The target is a DUF2591 domain-containing protein from Morganellaceae, and the chain used here may be only one domain of it.

Target sequence: MKIKTSKLTGRALNYAVALAVGGYELIPVPPDIDGKNEGMVLAPVGYLENGYTFPPKGGLRIDFFVKQYSSDWRECGELINNYWIDLMFEEVEGVNYCYASPPHLMGDYATANTAQEAICRAVVMLGVGNEVEIPEELINAN

The site combines a strand surface with the loops and short helix beside it. D86, L87, M88, E90, V92, Y99, A100 and S101 lie in strands, P103 and H104 in a helix, and W84, P102, M106, G107, D108 and Y109 in loops. It therefore offers greasy and aromatic surface, three acidic side chains (D86, E90 and D108) and a flexible glycine.

The binder is a 63-residue helical minibinder. Its starting model did not settle into a trustworthy placement on the target, so the contacts of its residues were unknown at the outset.

Starting binder: MTELQRRYRKFVKKAAKAVGIPESEVEEALEAVDNGLDLSNKAFMKIHRQYFRYRVRKKLGLQ

In silico complex, binder last:
Amino acid sequence: MKIKTSKLTGRALNYAVALAVGGYELIPVPPDIDGKNEGMVLAPVGYLENGYTFPPKGGLRIDFFVKQYSSDWRECGELINNYWIDLMFEEVEGVNYCYASPPHLMGDYATANTAQEAICRAVVMLGVGNEVEIPEELINAN
Amino acid sequence: MTELQRRYRKFVKKAAKAVGIPESEVEEALEAVDNGLDLSNKAFMKIHRQYFRYRVRKKLGLQ
Repeated sequence: MKIKTSKLTGRALNYAVALAVGGYELIPVPPDIDGKNEGMVLAPVGYLENGYTFPPKGGLRIDFFVKQYSSDWRECGELINNYWIDLMFEEVEGVNYCYASPPHLMGDYATANTAQEAICRAVVMLGVGNEVEIPEELINAN
Repeated sequence: MTELQRRYRKFVKKAAKAVGIPESEVEEALEAVDNGLDLSNKAFMKIHRQYFRYRVRKKLGLQ
């Protein structure tokens, strides 16, 4: 399902950031001992080749390996540094907004009510565009 | 014309106007960076920041 980048939040936003920054590939979930696992997971490139197994805890969600870019400052801070994201804060009608722009967007920017969301949306704009294909299980998730 | 060329041309024109410098100066700053944008290029980063701030303030109706 295509979702506007300006509307991405939560797990959908984190998934979109993973698509934008790269280093992931969509792979089939390996069968369990009963041969019944089906579906896809966005996994780090080379995960199966390195002999890692899927952890069964927490289920086999498409975004299991996706970092918490929009809620974990450590992950979000790496985005700032890697993309040299400029931030601007304004209060509009009593509501705080953040505007985020990497130089690669050539003056275009993302906005959100938090810096982390604005930074993530800006990265998605750069790496994917203004719309993102989001798996249905992430629509309205969280 | 490619989408990248269109974005490049639009940036040069609008940033030059917003910053108050000739288009050739913006183009020189862009050409001083490699294909991956040299983020340490101070002239380019200054132009980008001024243009970014101009766009946000214009959208909000601020001076």

Everything said here about structure or binding was computed by prediction; none of it was measured at the bench.

### R7K and Y51H

R7 sits in the binder's first helix and Y51 in its third. R7K kept the positive charge, while Y51H exchanged a phenol for a smaller imidazole. Neither old residue had a dependable contact. The double variant's engagement with the target was predicted to fade, and the working design stayed as it was. The new side chains had no reliable placement either, so the contacts don't explain the loss or divide it between the two.

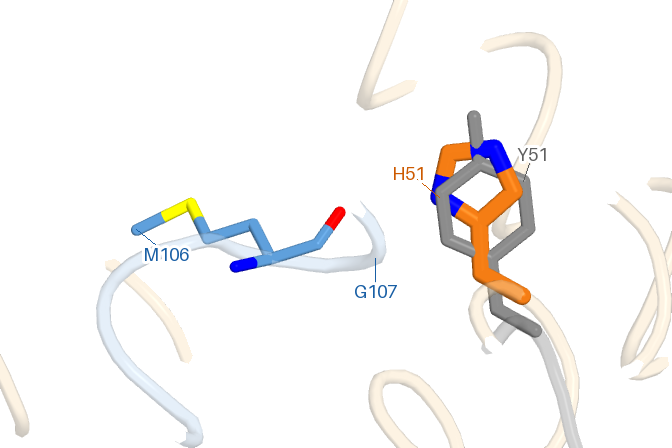
Close-up of Y51H, with the old side chain gray, the new one orange and target residues M106 and G107 blue. The close-ups each come from a single predicted structure, whose polar contacts are dashed; the text goes by what most predictions agree on, which may be fewer bonds.

### L37W and H48F

L37 lies in the loop before the third helix, and H48 within that helix. Both replacements brought in large aromatics, at positions whose target contacts were still unknown. In simulations of the complex, this variant was predicted to bind less favorably than the working design, which was kept. Added bulk may have been hard to accommodate, but the pose was too uncertain to show where.

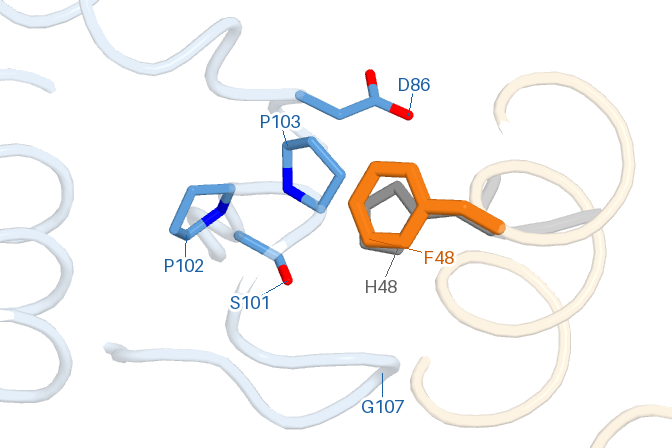
Close-up of H48F, with target residues D86, S101, P102, P103 and G107.

### L39T

L39, in the same loop, was replaced by the smaller, more polar threonine. The leucine had no established partner on the target. Predicted affinity matched that of the working design, which carried on unchanged. T39 made no lasting contact with the target, so this position appeared to tolerate the loss of greasy surface.

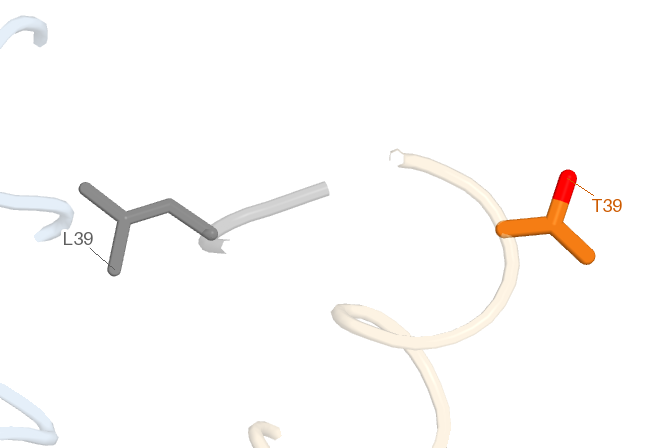
Close-up of L39T, with the old binder laid onto the new pose and no target residue close enough to be drawn.

### R55K

R55 is in the third helix, and its role at the interface was unresolved. Lysine preserved its positive charge on a different head group. The binder's predicted grip on the target was kept as it was, and the working design stood. K55 was modelled against the target's G107 and Y109, with a salt bridge to D108. Retaining the charge probably made this an easy exchange.

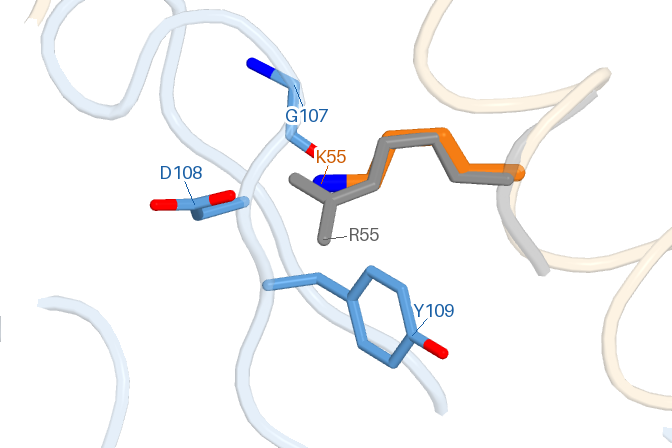
Close-up of R55K, with target residues G107, D108 and Y109.

### F52L and L60F

These two third-helix replacements moved an aromatic ring from one position to another: F52 became leucine and L60 became phenylalanine. Neither original had a contact that could be trusted. Relative to the working design, predicted affinity decreased, and the pair was dropped. The new pose was no clearer, and the double edit could not say whether the missing ring or the added one mattered.

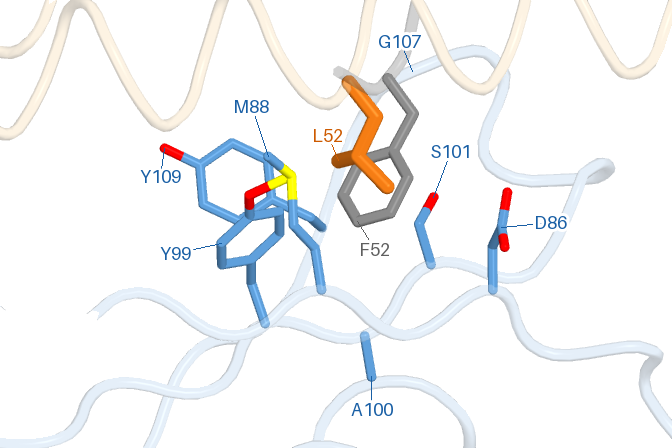
Close-up of F52L, with target residues D86, M88, Y99, A100, S101, G107 and Y109.

### M45W and R49L

Both positions are in the third helix, one turn apart. M45W enlarged a greasy side chain, and R49L removed a positive charge. What the old pair touched was not known. The variant's engagement with the target likely weakened, so the working design was retained. Losing a positive charge near an acidic site could be costly, but the tryptophan may equally have been at fault.

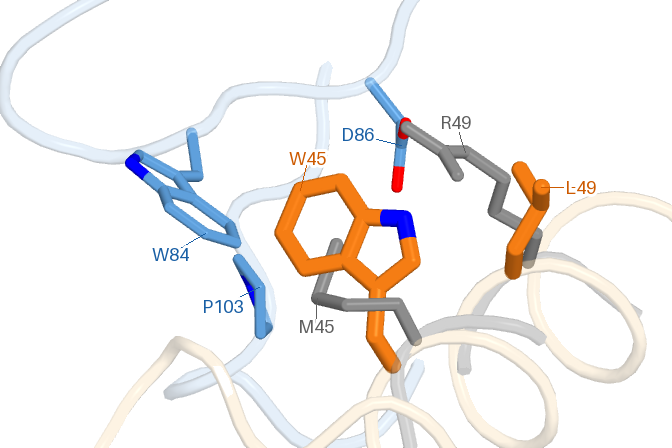
Close-up of M45W and R49L, with target residues W84, D86 and P103.

### K59H

K59, near the end of the third helix, gave way to histidine, which is shorter and mostly uncharged at neutral pH. The lysine had no assigned partner. In simulation the variant was predicted to bind as favorably as the working design, which remained in place. H59 had no dependable contact, and the tie suggests that a full positive charge was not essential here.

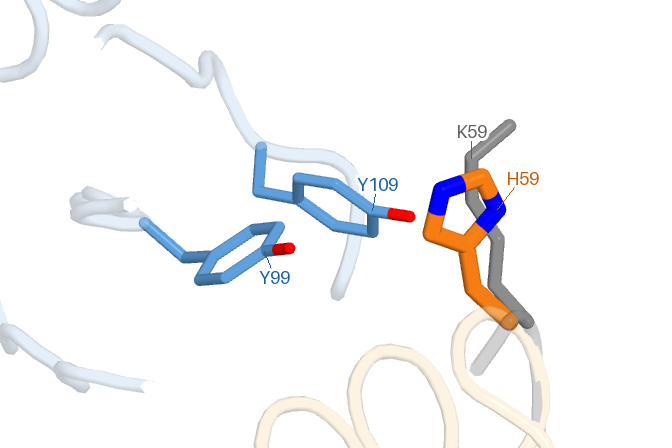
Close-up of K59H, with target residues Y99 and Y109.

### F52E and V56I

Here F52 became an acid, while V56, one turn further along the third helix, gained a single carbon. The old contacts of both were undetermined. Predicted affinity fell relative to the working design, and neither replacement was adopted. Swapping an aromatic for a negative charge is the more drastic change and a likely contributor, though the pairing leaves V56I's share open.

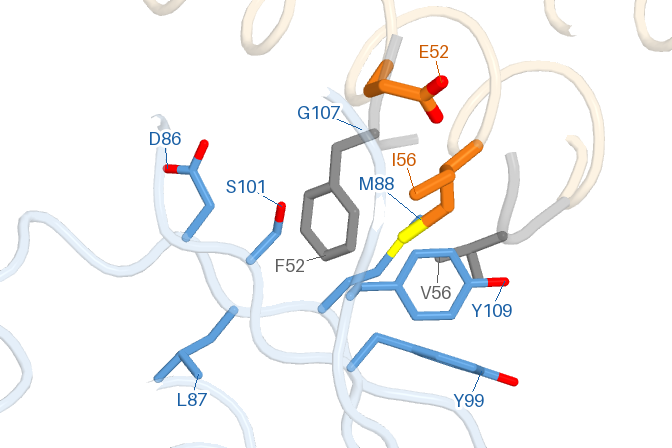
Close-up of F52E and V56I, with target residues D86, L87, M88, Y99, S101, G107 and Y109.

### G36Y and R55N

G36Y put a large aromatic into the loop before the third helix, while R55N replaced a charged side chain with a short, neutral one. The starting contacts were not known. The binder's modelled hold on the target was neither tightened nor loosened, and the working design went forward. With no reliable new contacts, the tie could mean that both were tolerated or that their effects cancelled.

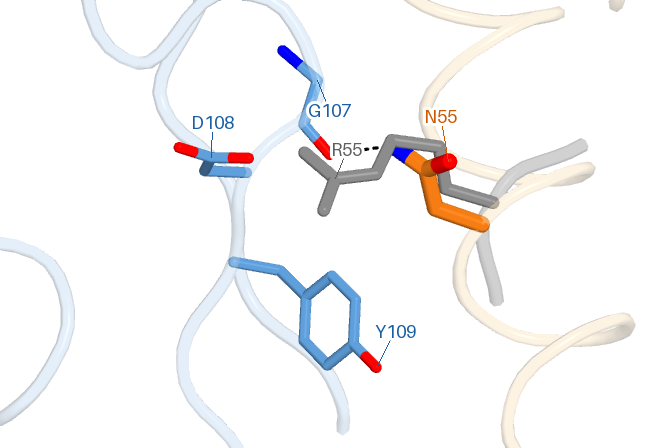
Close-up of R55N, with target residues G107, D108 and Y109.

### L62Q

L62 is in the tail after the third helix, one residue from the end of the chain. Glutamine made it polar at similar size. No target contact had been assigned to the leucine. Predicted affinity was maintained, and the working design did not change. Q62 had no trustworthy contact either, consistent with a tail position that contributes little.

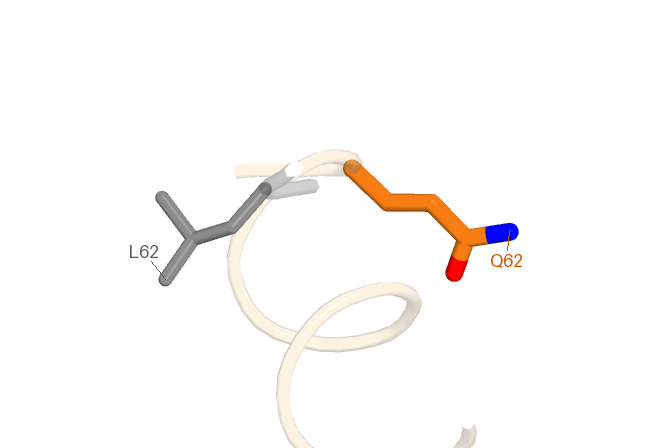
Close-up of L62Q, with the old binder laid onto the new pose and no target residue close enough to be drawn.

### F52L

This variant made the F52 replacement by itself, exchanging the ring for a smaller, still greasy side chain. The phenylalanine's partners remained unresolved. Engagement with the target was again predicted to fade, and F52 was kept. L52 gained no reliable contact. Since leucine is also hydrophobic, the result suggests that the aromatic ring itself, or its size, was useful here.

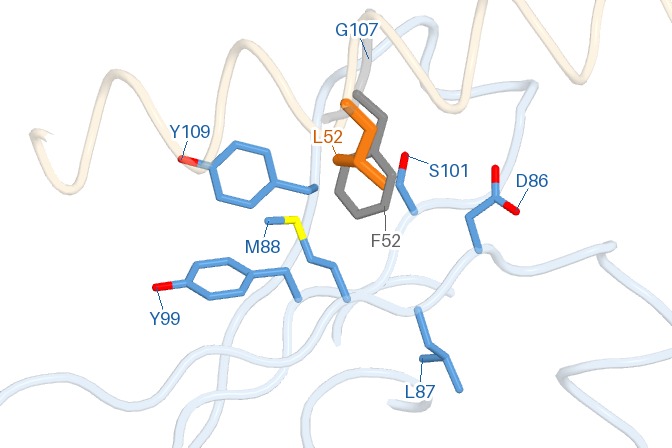
Close-up of F52L, with target residues D86, L87, M88, Y99, S101, G107 and Y109.

### F44K

F44 stands near the start of the third helix, and its contacts were not established. Lysine replaced its ring with a flexible, charged chain. The simulated complex was predicted to be less favorable than that of the working design, so F44 stayed. K44 had no dependable placement. A likely reason is the loss of greasy aromatic surface, whether that surface served the target or the binder's own packing.

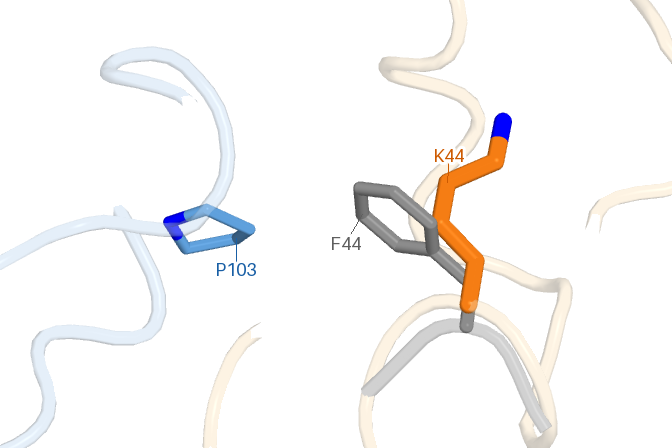
Close-up of F44K, with target residue P103.

### Y8F and F11Y

These first-helix positions lie about one turn apart. The two replacements together moved a hydroxyl from position 8 to position 11. Neither old ring had a known partner. Predicted affinity increased by a large margin, and F8 and Y11 both entered the working design.

The complex now had a confident pose. F8 lay against the target's P103, H104 and M106, while Y11 contacted M106 and G107 and formed a side-chain hydrogen bond to the backbone of G107. A greasy ring at 8 and a hydroxyl at 11 suit those surroundings, though the gain belongs to the pair.

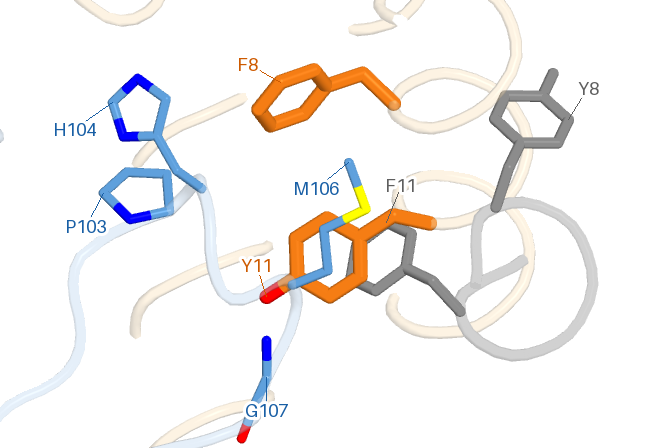
Close-up of Y8F and F11Y, with target residues P103, H104, M106 and G107.

### Y51F and R55A

In the new working design, Y51 rested on the target's G107. R55 hydrogen-bonded to the backbone of G107 and formed a salt bridge with D108. Y51F removed a hydroxyl; R55A removed nearly the whole side chain.

The predicted grip was kept as it was, and the working design stayed. F51 still rested on G107, but A55 made only slight contact with Y109. Y11's hydrogen bond to G107 disappeared, as did R53's salt bridge with D86 and its hydrogen bond to the backbone of L87. The contacts don't explain why so many losses were predicted to cost so little.

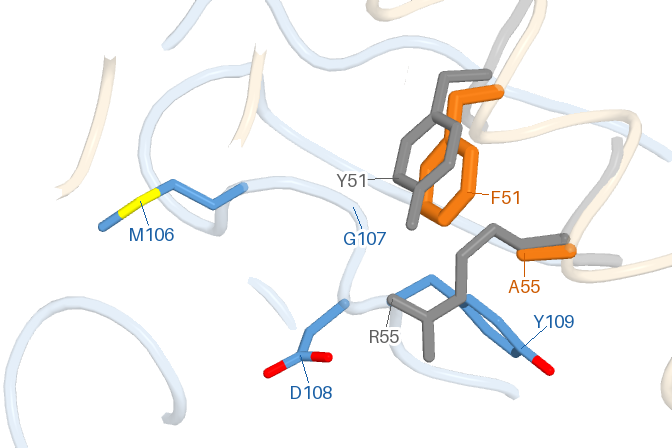
Close-up of Y51F and R55A, with target residues M106, G107, D108 and Y109.

### L37I

L37 had no lasting contact with the target. Isoleucine kept its size and greasiness but moved the branch closer to the backbone. With the working design as reference, predicted affinity increased, and I37 was carried forward. The new residue did not touch the target steadily either, and nearby L39 lost its contact with H104. The contacts therefore don't explain the gain; an effect on the loop's shape is possible.

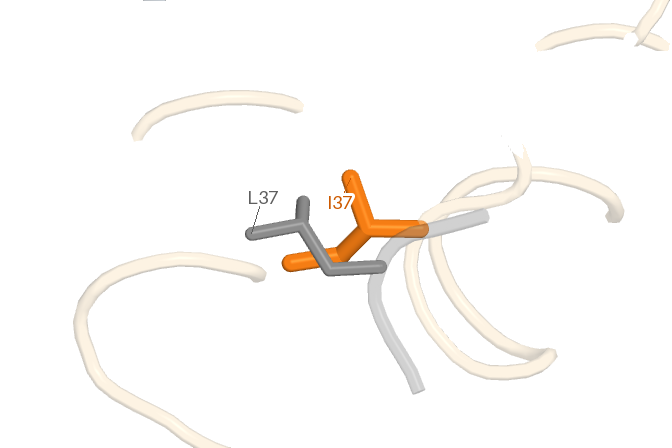
Close-up of L37I, with no target residue close enough to be drawn.

### R55E

R55 still paired with D108 and hydrogen-bonded to the backbone of G107. Glutamate reversed its charge. The variant's engagement with the target was predicted to weaken, and R55 was retained.

E55 made only marginal contact with Y109. F8 lost P103, Y11 its hydrogen bond to G107, and R49 its packing against D86, despite new contacts from L39 to H104 and from H48 to S101 and P102. Repulsion between E55 and D108 is a likely reason, since neutral residues at 55 had been tolerated, albeit alongside other edits.

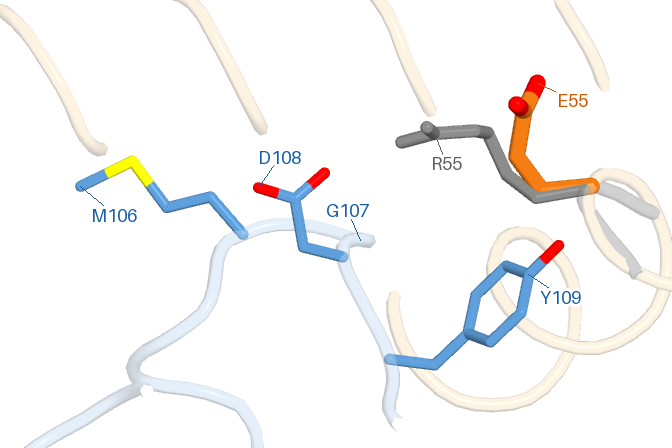
Close-up of R55E, with target residues M106, G107, D108 and Y109.

### R53F and K59W

R53 lay against the target's M88, while K59 only grazed Y109. Both third-helix residues gave up a positive charge for an aromatic ring. In simulation this variant was predicted to bind far less favorably than the working design, and both replacements were rejected.

F53 kept the contact with M88, and W59 reached Y99. However, Y11's hydrogen bond to G107 and R57's packing on M88 were lost. Reduced positive charge beside an acidic site may have contributed, but the two edits cannot be separated.

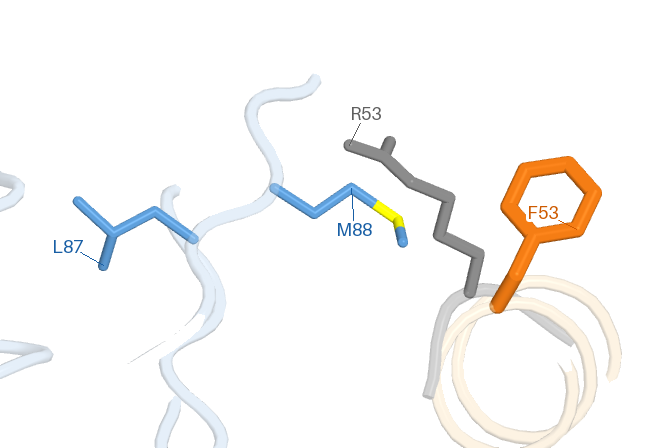
Close-up of R53F, with target residues L87 and M88.

### The design that emerged

The best design was the start with Y8F, F11Y and L37I, predicted to bind far better than the start itself.

Final binder: MTELQRRFRKYVKKAAKAVGIPESEVEEALEAVDNGIDLSNKAFMKIHRQYFRYRVRKKLGLQ

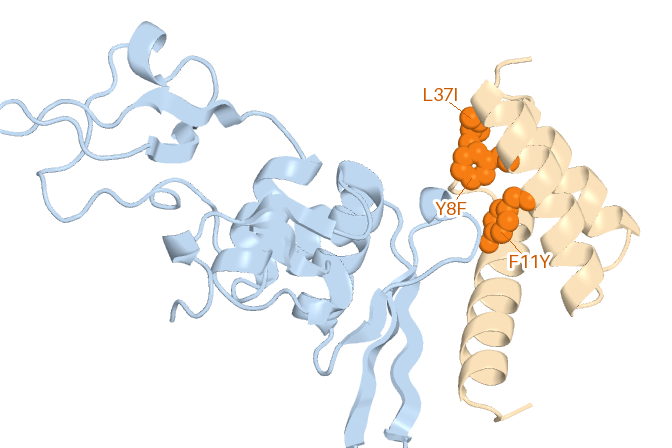
The whole final complex, with the target pale blue, the binder pale orange and the side chains that differ from the start shown as orange spheres.

### What this target wants from a binder

The predictions favor a first helix with phenylalanine at 8, against P103, H104 and M106, and tyrosine at 11, hydrogen-bonded to the backbone of G107. That advice applies to the pair, because the two were never tested apart.

On the third helix, position 52 calls for an aromatic. F52 covered a broad patch of the target, from D86 to Y109, and leucine alone weakened predicted binding. F44, against P103, should stay greasy rather than become lysine.

Position 55 should not be acidic, given D108 nearby. Arginine and lysine both suited it, and asparagine and alanine were tolerated in combinations. Elsewhere, R49 paired with D86 and R57 with E90, which makes positive charge a sensible default there, though R49 was changed only alongside M45 and R57 never was.

Isoleucine is favored at 37, for reasons the contacts don't show. Positions 39, 59 and 62 accepted threonine, histidine and glutamine respectively, so they offer some freedom. The combinations to avoid are R53F with K59W, M45W with R49L, and L37W with H48F, without assuming that either member of a pair is harmful alone.